The binder covers a patch of an ArsC family transcriptional regulator where helices meet loops, mixing hydrophobic side chains with polar and charged ones.

Target sequence: MKLYHYPKCSTCKQAIKFLRERGADAQLINIVEQTPSAQELEQMLAIYNGNIKKLFNTSGIQYRELAIKDRLPALSTQQAIELLVNNGMLIKRPFLLLGGNSQVKGAVGFKPEEWSELLV

The binder is a nanobody, with this starting sequence: EVQLVESGGGLVQPGGSLRLSCAASGFTFSVNNLAWFRQAPGKEREGVSGIAIFLRITYYADSVKGRFTISSDNAKNTVYLQMNSLRPEDTAVYYCARIKNFVDGEIPESYVQYWGKGTLVTVSS

Predicted starting complex, target first:
Amino acid sequence: MKLYHYPKCSTCKQAIKFLRERGADAQLINIVEQTPSAQELEQMLAIYNGNIKKLFNTSGIQYRELAIKDRLPALSTQQAIELLVNNGMLIKRPFLLLGGNSQVKGAVGFKPEEWSELLV
Amino acid sequence: EVQLVESGGGLVQPGGSLRLSCAASGFTFSVNNLAWFRQAPGKEREGVSGIAIFLRITYYADSVKGRFTISSDNAKNTVYLQMNSLRPEDTAVYYCARIKNFVDGEIPESYVQYWGKGTLVTVSS
């Protein structure tokens, strides 16, 4: 399983602690140094039923101050994925992917009850 | 095919100015990030400046802050580096590069996805 996180993010620290307490063996990846691949973002997009906005860090300063909400509709889905690949601070974190087969599971943002169900 | 074509290099005296251009093609310019690197004779290639085009966020190495300005023109798919108050230490081959992500600090060479061919800048009396 992979966890893309940002070290300075308190929610990411909570998620790492949650996984550690449950003995989950996750590869920790700094989302700024290595973003999820386009394929991994497409997998997460499918988990969220094509709702690309769910993958964006909408509470982030860059998202709000740069008015990304208003500029995003001008992008195709493929262009929006490319934007996220190239700008890890825009990606909603923590970003969790489990499995390596045709039934990929995952979530963005830390919600303990939701993540407990993913780990079963 | 990704192409990055630099121009505007040349010989200039100390204290002078040059503007470098990087014409980009083969990718969606507006959602990508571009940077300038330089390599002086006998030195390792180093990141000089970068721009996240969609976000309009810029980065500068400490050695060039206040002297160099990076900008972009989406209509021309071109990134510029305005270099003012040039010093002999700025003598180098300058490379345009398409990079992944940059946020907190330097632009390491490991972030580069594609290199331009380079343009020579010589600062000499």
């Amino acid at each position: 399983m992979k966890l893309y996180h940002y070290p300075k993010c308190s929610t990411c620290k909570q998620a790492i602690k949650f996984l550690r307490e449950r003995g989950a063996d996750a590869q920790l990846i700094n989302i700024v140094e290595q973003t999820p691949s386009a394929q991994e973002l497409e997998q997460m997009l499918a988990i969220y039923n094509g709702n690309i906005k769910k993958l964006f860090n909408t509470s982030g300063i860059q998202y709000r101050e740069l008015a990304i909400k208003d500029r995003l509709p001008a992008l195709s889905t493929q262009q929006a994925i490319e934007l996220l690949v190239n700008n890890g601070m825009l990606i909603k974190r923590p970003f969790l992917l489990l499995g390596g087969n045709s039934q990929v599971k995952g979530a963005v943002g830390f919600k303990p009850e939701e993540w407990s169900e993913l780990l079963v | 095919e990704v192409q990055l074509v630099e121009s505007g290099g040349g010989l200039v005296q100390p204290g002078g100015s040059l503007r470098l251009s990087c014409a980009a093609s083969g990718f969606t310019f507006s959602v990508n990030n571009l940077a300038w690197f330089r390599q002086a004779p006998g030195k390792e290639r180093e990141g000089v400046s970068g721009i996240a085009i969609f976000l309009r966020i810029t980065y500068y190495a400490d050695s060039v802050k206040g002297r160099f300005t990076i900008s972009s023109d989406n209509a021309k798919n071109t990134v510029y580096l305005q270099m003012n108050s040039l010093r002999p230490e700025d003598t180098a081959v300058y490379y345009c590069a398409r990079i992944k992500n940059f946020v907190d600090g330097e632009i390491p060479e490991s972030y580069v996805q594609y290199w331009g061919k380079g343009t020579l800048v010589t600062v000499s009396s």

Each chain is numbered sequentially, without an antibody numbering scheme. All structures and binding outcomes here are computed predictions, not measurements. Each candidate carries mutations in the binder and is compared with the template, the leading design at that point.

## L55->F + R56->K

In CDR2, L55 rests against target L66, N87 and L90, while R56 lies near the similarly positive target R71. What do an aromatic ring and a different cation do?

The candidate underperforms in silico and is dropped. F55 keeps target L90 but trades its other partners for R64 and A67, and K56 makes no lasting contact. The ring may fit less well than leucine.

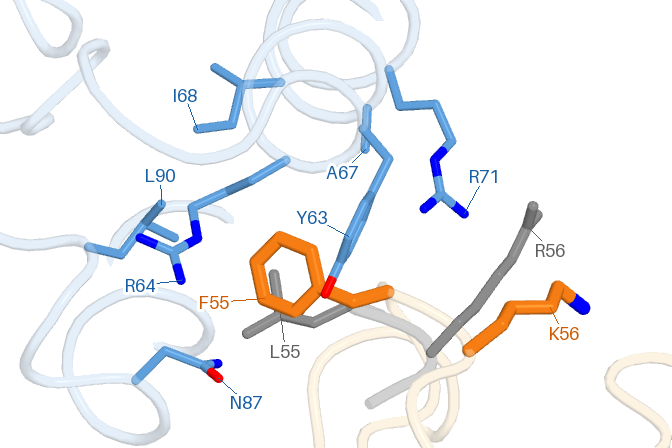
L55->F + R56->K near target R64, A67, R71 and L90, with old side chains gray, new ones orange and target residues blue. Only one of the repeated predictions is pictured each time, with dashes for its possible hydrogen bonds; the discussion ignores those that don't recur across predictions.

## A52->H + I57->F

In CDR2, A52 grazes target N87, and I57 grazes Q62 and L66. Does extra bulk help?

Predicted performance is about level, so the template stays. H52 hydrogen-bonds to target N87 and F57 meets Y63, but binder V31 and N33 lose hydrogen bonds to target N86. Gains and losses may cancel.

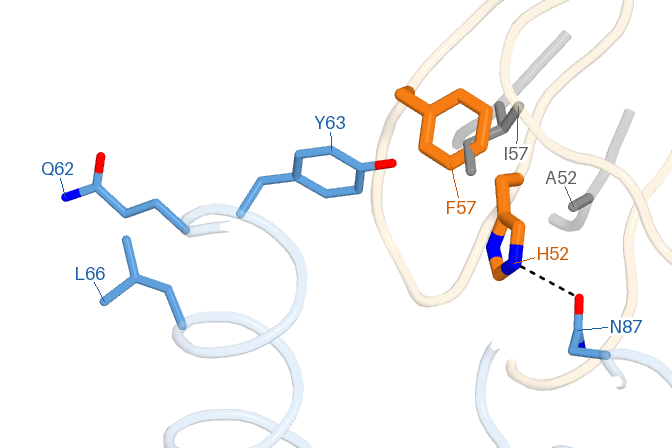
A52->H + I57->F beside target Q62, Y63, L66 and N87.

## N33->L + V103->F

Binder N33, in CDR1, hydrogen-bonds to the backbone of target N86, while V103, in CDR3, brushes target V32. How do larger hydrophobic residues fare?

They underperform in silico and are discarded. L33 only skims target N86 and N87, and F103 skims M89. Leucine's side chain cannot hydrogen-bond, which plausibly contributes.

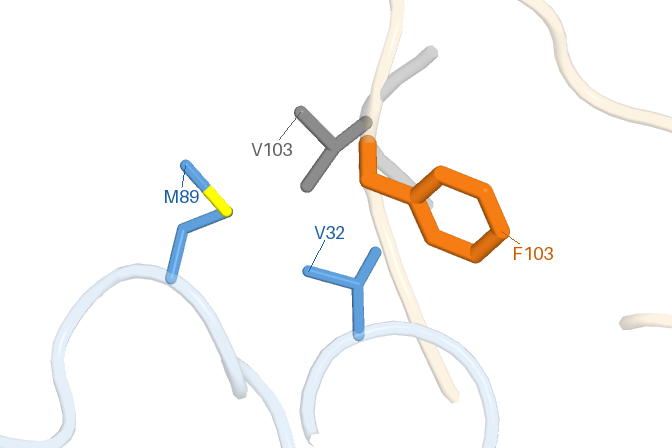
V103->F with target V32 and M89.

## F54->W + I57->A

Binder F54, in CDR2, nestles among target I68, R71, L75 and L83, its backbone bonded to R71. I57 has only glancing contacts. What if one grows and the other shrinks?

The prediction hardly moves, and the template stands. W54 keeps the same partners, while A57 has none. This hydrophobic patch apparently accepts a larger ring.

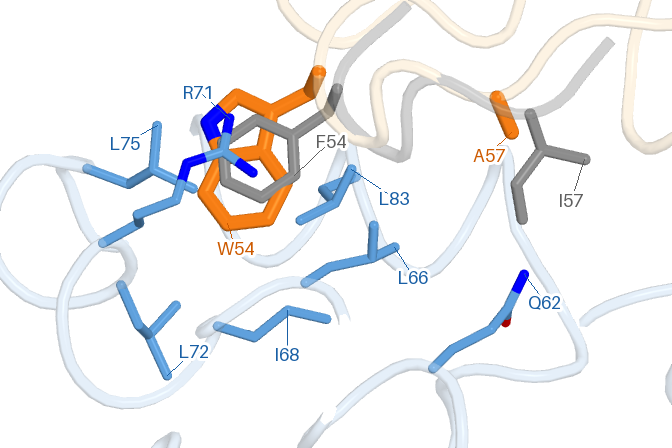
F54->W + I57->A among target L66, I68, R71, L75 and L83.

## Y111->H

Binder Y111, in CDR3, just reaches target E33. What does a smaller polar ring change?

This candidate outperforms the template in silico and replaces it. H111 settles against target E33, and binder I57 moves onto target L66. Histidine, compact and able to donate hydrogen bonds, probably suits the acidic neighbor better.

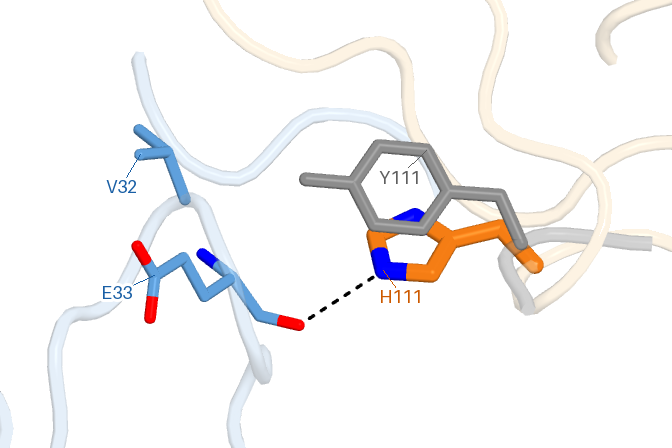
Y111->H next to target V32 and E33.

## N32->L + I99->V

Binder N32, in CDR1, hydrogen-bonds to target E82 and N86, whereas I99, in CDR3, has no stable partner on the target. How does this pair compare?

It underperforms in silico and is set aside. V99 also stays out of contact, and L32 merely brushes target N86. Leucine resembles asparagine in size but lacks its amide, so the missing bonds are the likelier cause.

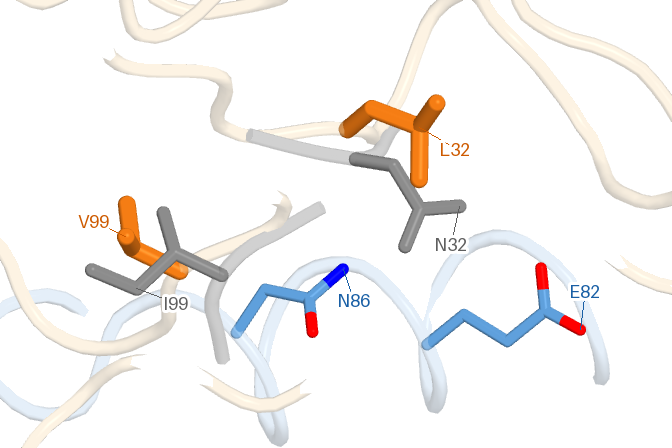
N32->L + I99->V, with target E82 and N86.

## N32->R + V103->L

Binder N32 again starts out bonded to target E82 and N86, and V103 now lies against target E33. What happens with a positive charge facing E82 and a longer residue at 103?

The candidate underperforms by a wide margin in silico and is not kept. R32 forms a salt bridge with target E82, and L103 touches target V32. However, binder V31 loses its bond to target N86, and N101 its bond to G88. The long arginine may disturb the surrounding network.

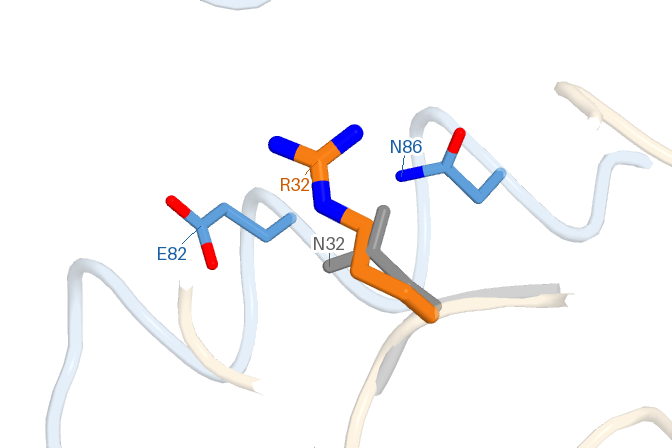
N32->R facing target E82 and N86.

## F54->Y + K100->R

Binder F54 occupies its hydrophobic patch, and K100, in CDR3, lightly touches target T35, V85, N86 and N87. Do two conservative mutations matter?

The computed result is much the same, leaving the template unchanged. Y54 preserves the ring's contacts, while R100 hydrogen-bonds to target T35 and leans on V85. These additions bring no evident benefit.

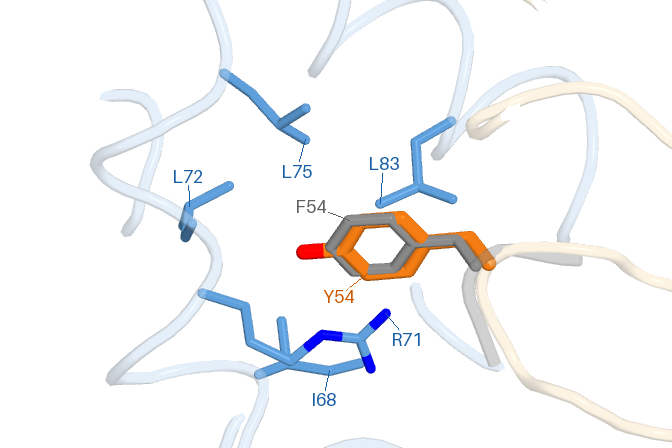
F54->Y among target I68, R71, L72, L75 and L83.

## K100->R + S110->R

Binder K100 has the same light contacts, and S110, also in CDR3, does not engage the target. What do two arginines bring?

Together they outperform the template in silico, and both are carried forward. R100 remains loosely engaged, but R110 forms a salt bridge with target E33. Since K100->R also appeared in the preceding, neutral pair, this bridge is the more plausible explanation.

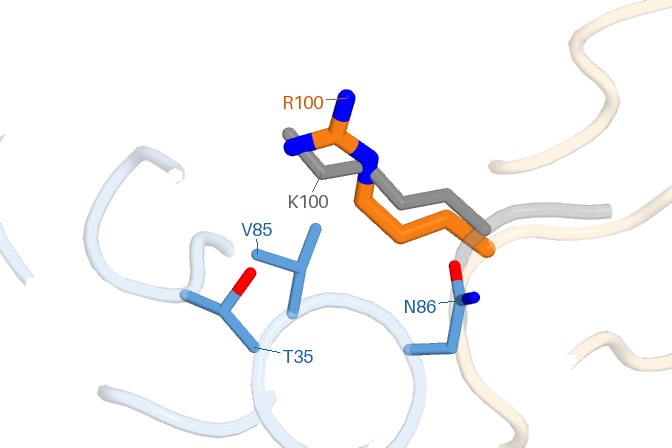
K100->R near target T35, V85 and N86.

## A52->I + R56->G

Binder A52 grazes target N87, and R56 still sits near target R71. What follows from enlarging the first and removing the second's side chain?

The pair outperforms in silico and becomes the template. I52 still only grazes target N87, and G56 makes no lasting contact, but binder N33 gains a hydrogen bond to N87 and L55 meets target R64. Relief of charge repulsion may help, as may glycine's flexibility, though neither mutation is tested alone.

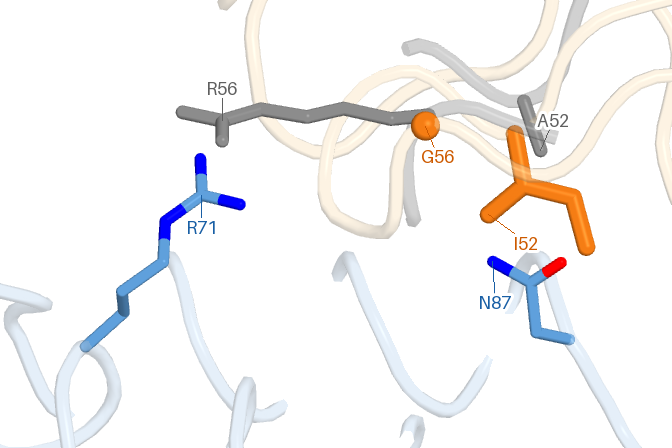
A52->I + R56->G beside target R71 and N87.

## N32->L + N101->Q

Binder N32 bonds to target E82 and N86. In CDR3, N101 hydrogen-bonds to the backbones of target V32 and G88, and pairs backbone to backbone with N86. Can leucine and a longer amide substitute?

In silico, the candidate underperforms badly and is dropped. L32 loses contact altogether. Q101 keeps target V32 and G88 and adds I31, but loses N86, as does binder V31. Stripping several bonds from target N86 probably outweighs the addition.

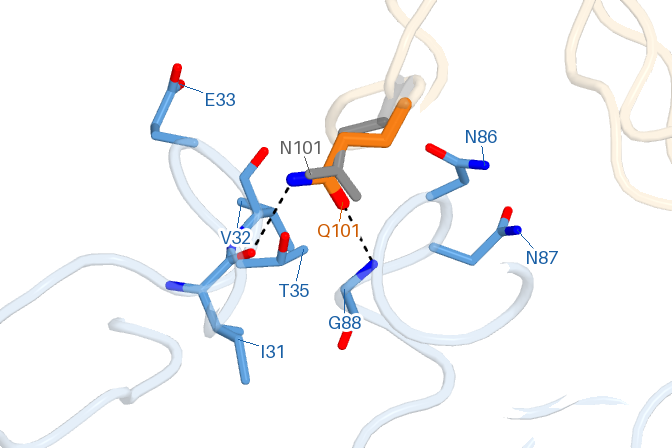
N101->Q among target I31, V32, N86 and G88.

## L55->D + V103->L

Binder L55 now rests on target R64 and L90, and V103 on target V32. How does an acid near the target's arginines fare, together with leucine at 103?

The template stays, because this candidate underperforms in silico. D55 forms no salt bridge and only skims its neighbors. L103 adds target E33, but binder H111 no longer nestles against it. Losing leucine's fit at 55 and crowding at 103 are both possible causes.

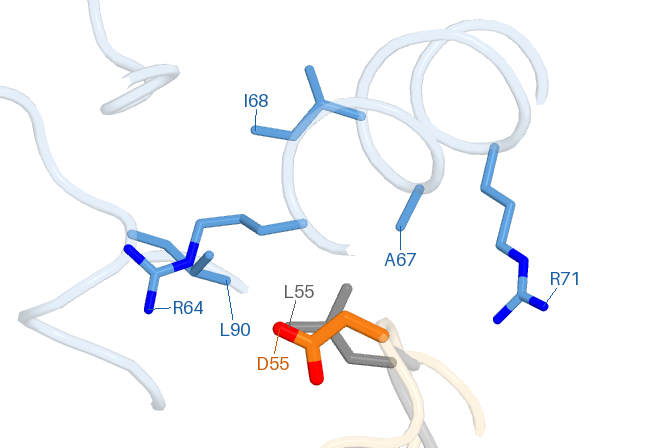
L55->D near target R64, A67, R71 and L90.

## N33->H + R110->H

Binder N33 bonds to target N87 and the N86 backbone, while R110 pairs with target E33. Can histidines do these jobs?

They underperform heavily in silico and are discarded. H33 keeps only the backbone bond, H110 offers a hydrogen bond in place of the salt bridge, and binder N32 loses its bond to target E82. Shorter than arginine and mostly neutral, histidine is probably a weaker partner for target E33.

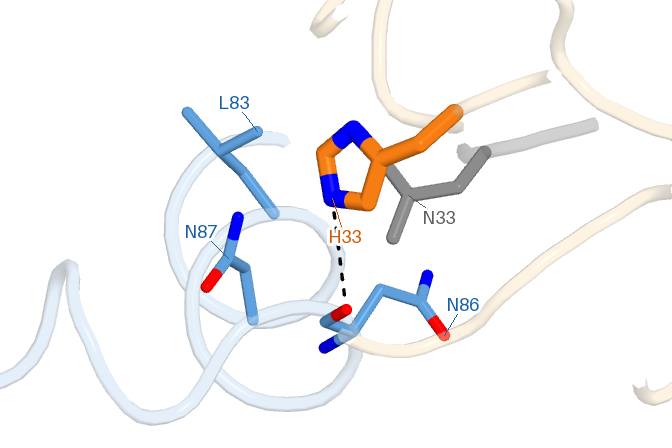
N33->H beside target L83, N86 and N87.

## N32->R + R100->S

Binder N32 bonds to target E82 and N86, and R100 now lies against N86. What if the arginine sits at 32 instead, with serine at 100?

This arrangement underperforms in silico and is not adopted. R32 again bridges to target E82, binder V31 again loses its bond to target N86, and S100 makes only faint contact. The recurrence suggests that arginine fits position 32 poorly despite its complementary charge.

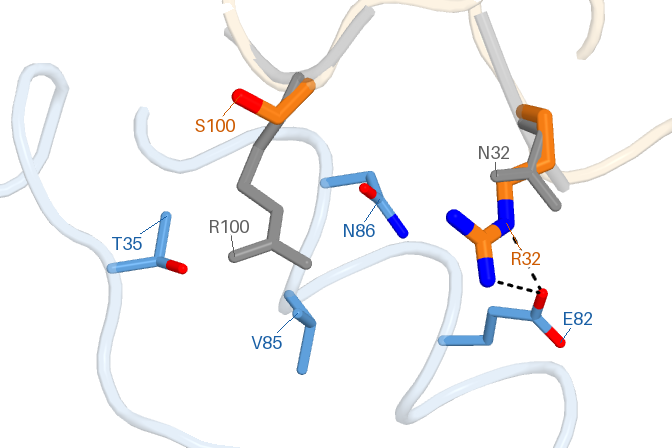
N32->R + R100->S around target T35, E82, V85 and N86.

## N101->D + R110->W

Binder N101 links target V32, N86 and G88, and R110 bridges to target E33. What do an acid and a large aromatic do here?

The candidate underperforms sharply in silico, so the template remains. D101 keeps target N86 and G88 but loses V32, W110 scarcely reaches target E33, and binder H111 slips off it. Aspartate lacks asparagine's side-chain hydrogen-bond donor and tryptophan cannot form a salt bridge, so both may contribute.

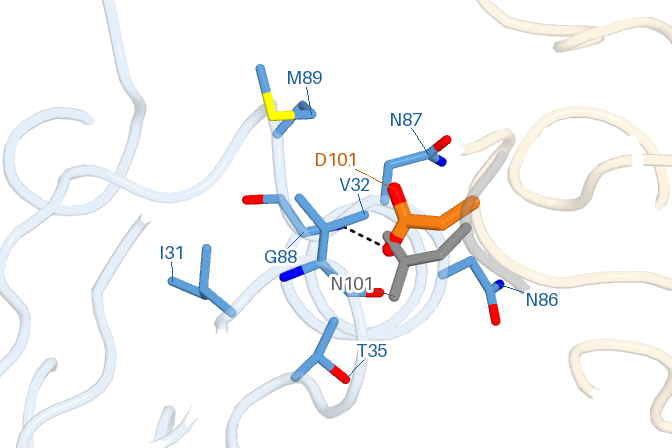
N101->D among target V32, N86, N87 and G88.

## What the predictions favor

The best design carries A52->I + R56->G + K100->R + S110->R + Y111->H. It far outperforms the starting nanobody in silico, and its interface is predicted with confidence.

Final sequence: EVQLVESGGGLVQPGGSLRLSCAASGFTFSVNNLAWFRQAPGKEREGVSGIIIFLGITYYADSVKGRFTISSDNAKNTVYLQMNSLRPEDTAVYYCARIRNFVDGEIPERHVQYWGKGTLVTVSS

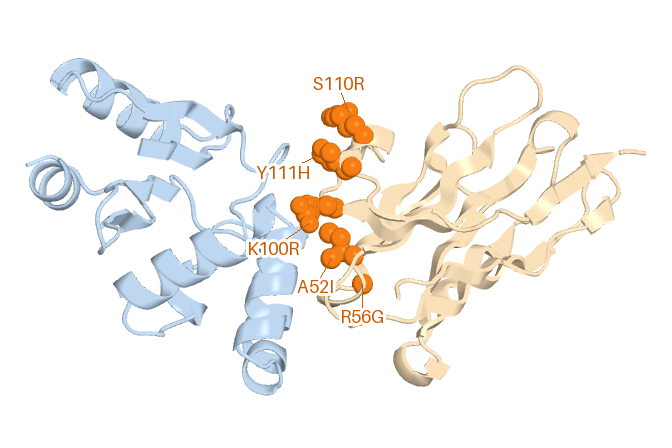
The final complex, with the target pale blue, the binder pale orange and side chains that differ from the start as orange spheres.

The predictions favor small amides at binder positions 32, 33 and 101, bonding to target E82, N86, N87 and the V32 and G88 backbones. Every candidate replacing one of these asparagines underperforms, although each also carries a second mutation.

Against the target's helices, the favored design places V31 by L75 and L83, leucine at 55 by R64 and L90, and an aromatic at 54, where phenylalanine, tyrosine and tryptophan all appear acceptable. Target E33 seems best served by arginine at 110 and histidine at 111. Binder D104, never varied, adds bonds to target Y6 and K8.

The results argue against leucine or arginine at 32, phenylalanine or aspartate at 55, and giving up the charge at 110. More tentatively, they disfavor enlarging V103 or keeping a positive residue at 56 near target R71.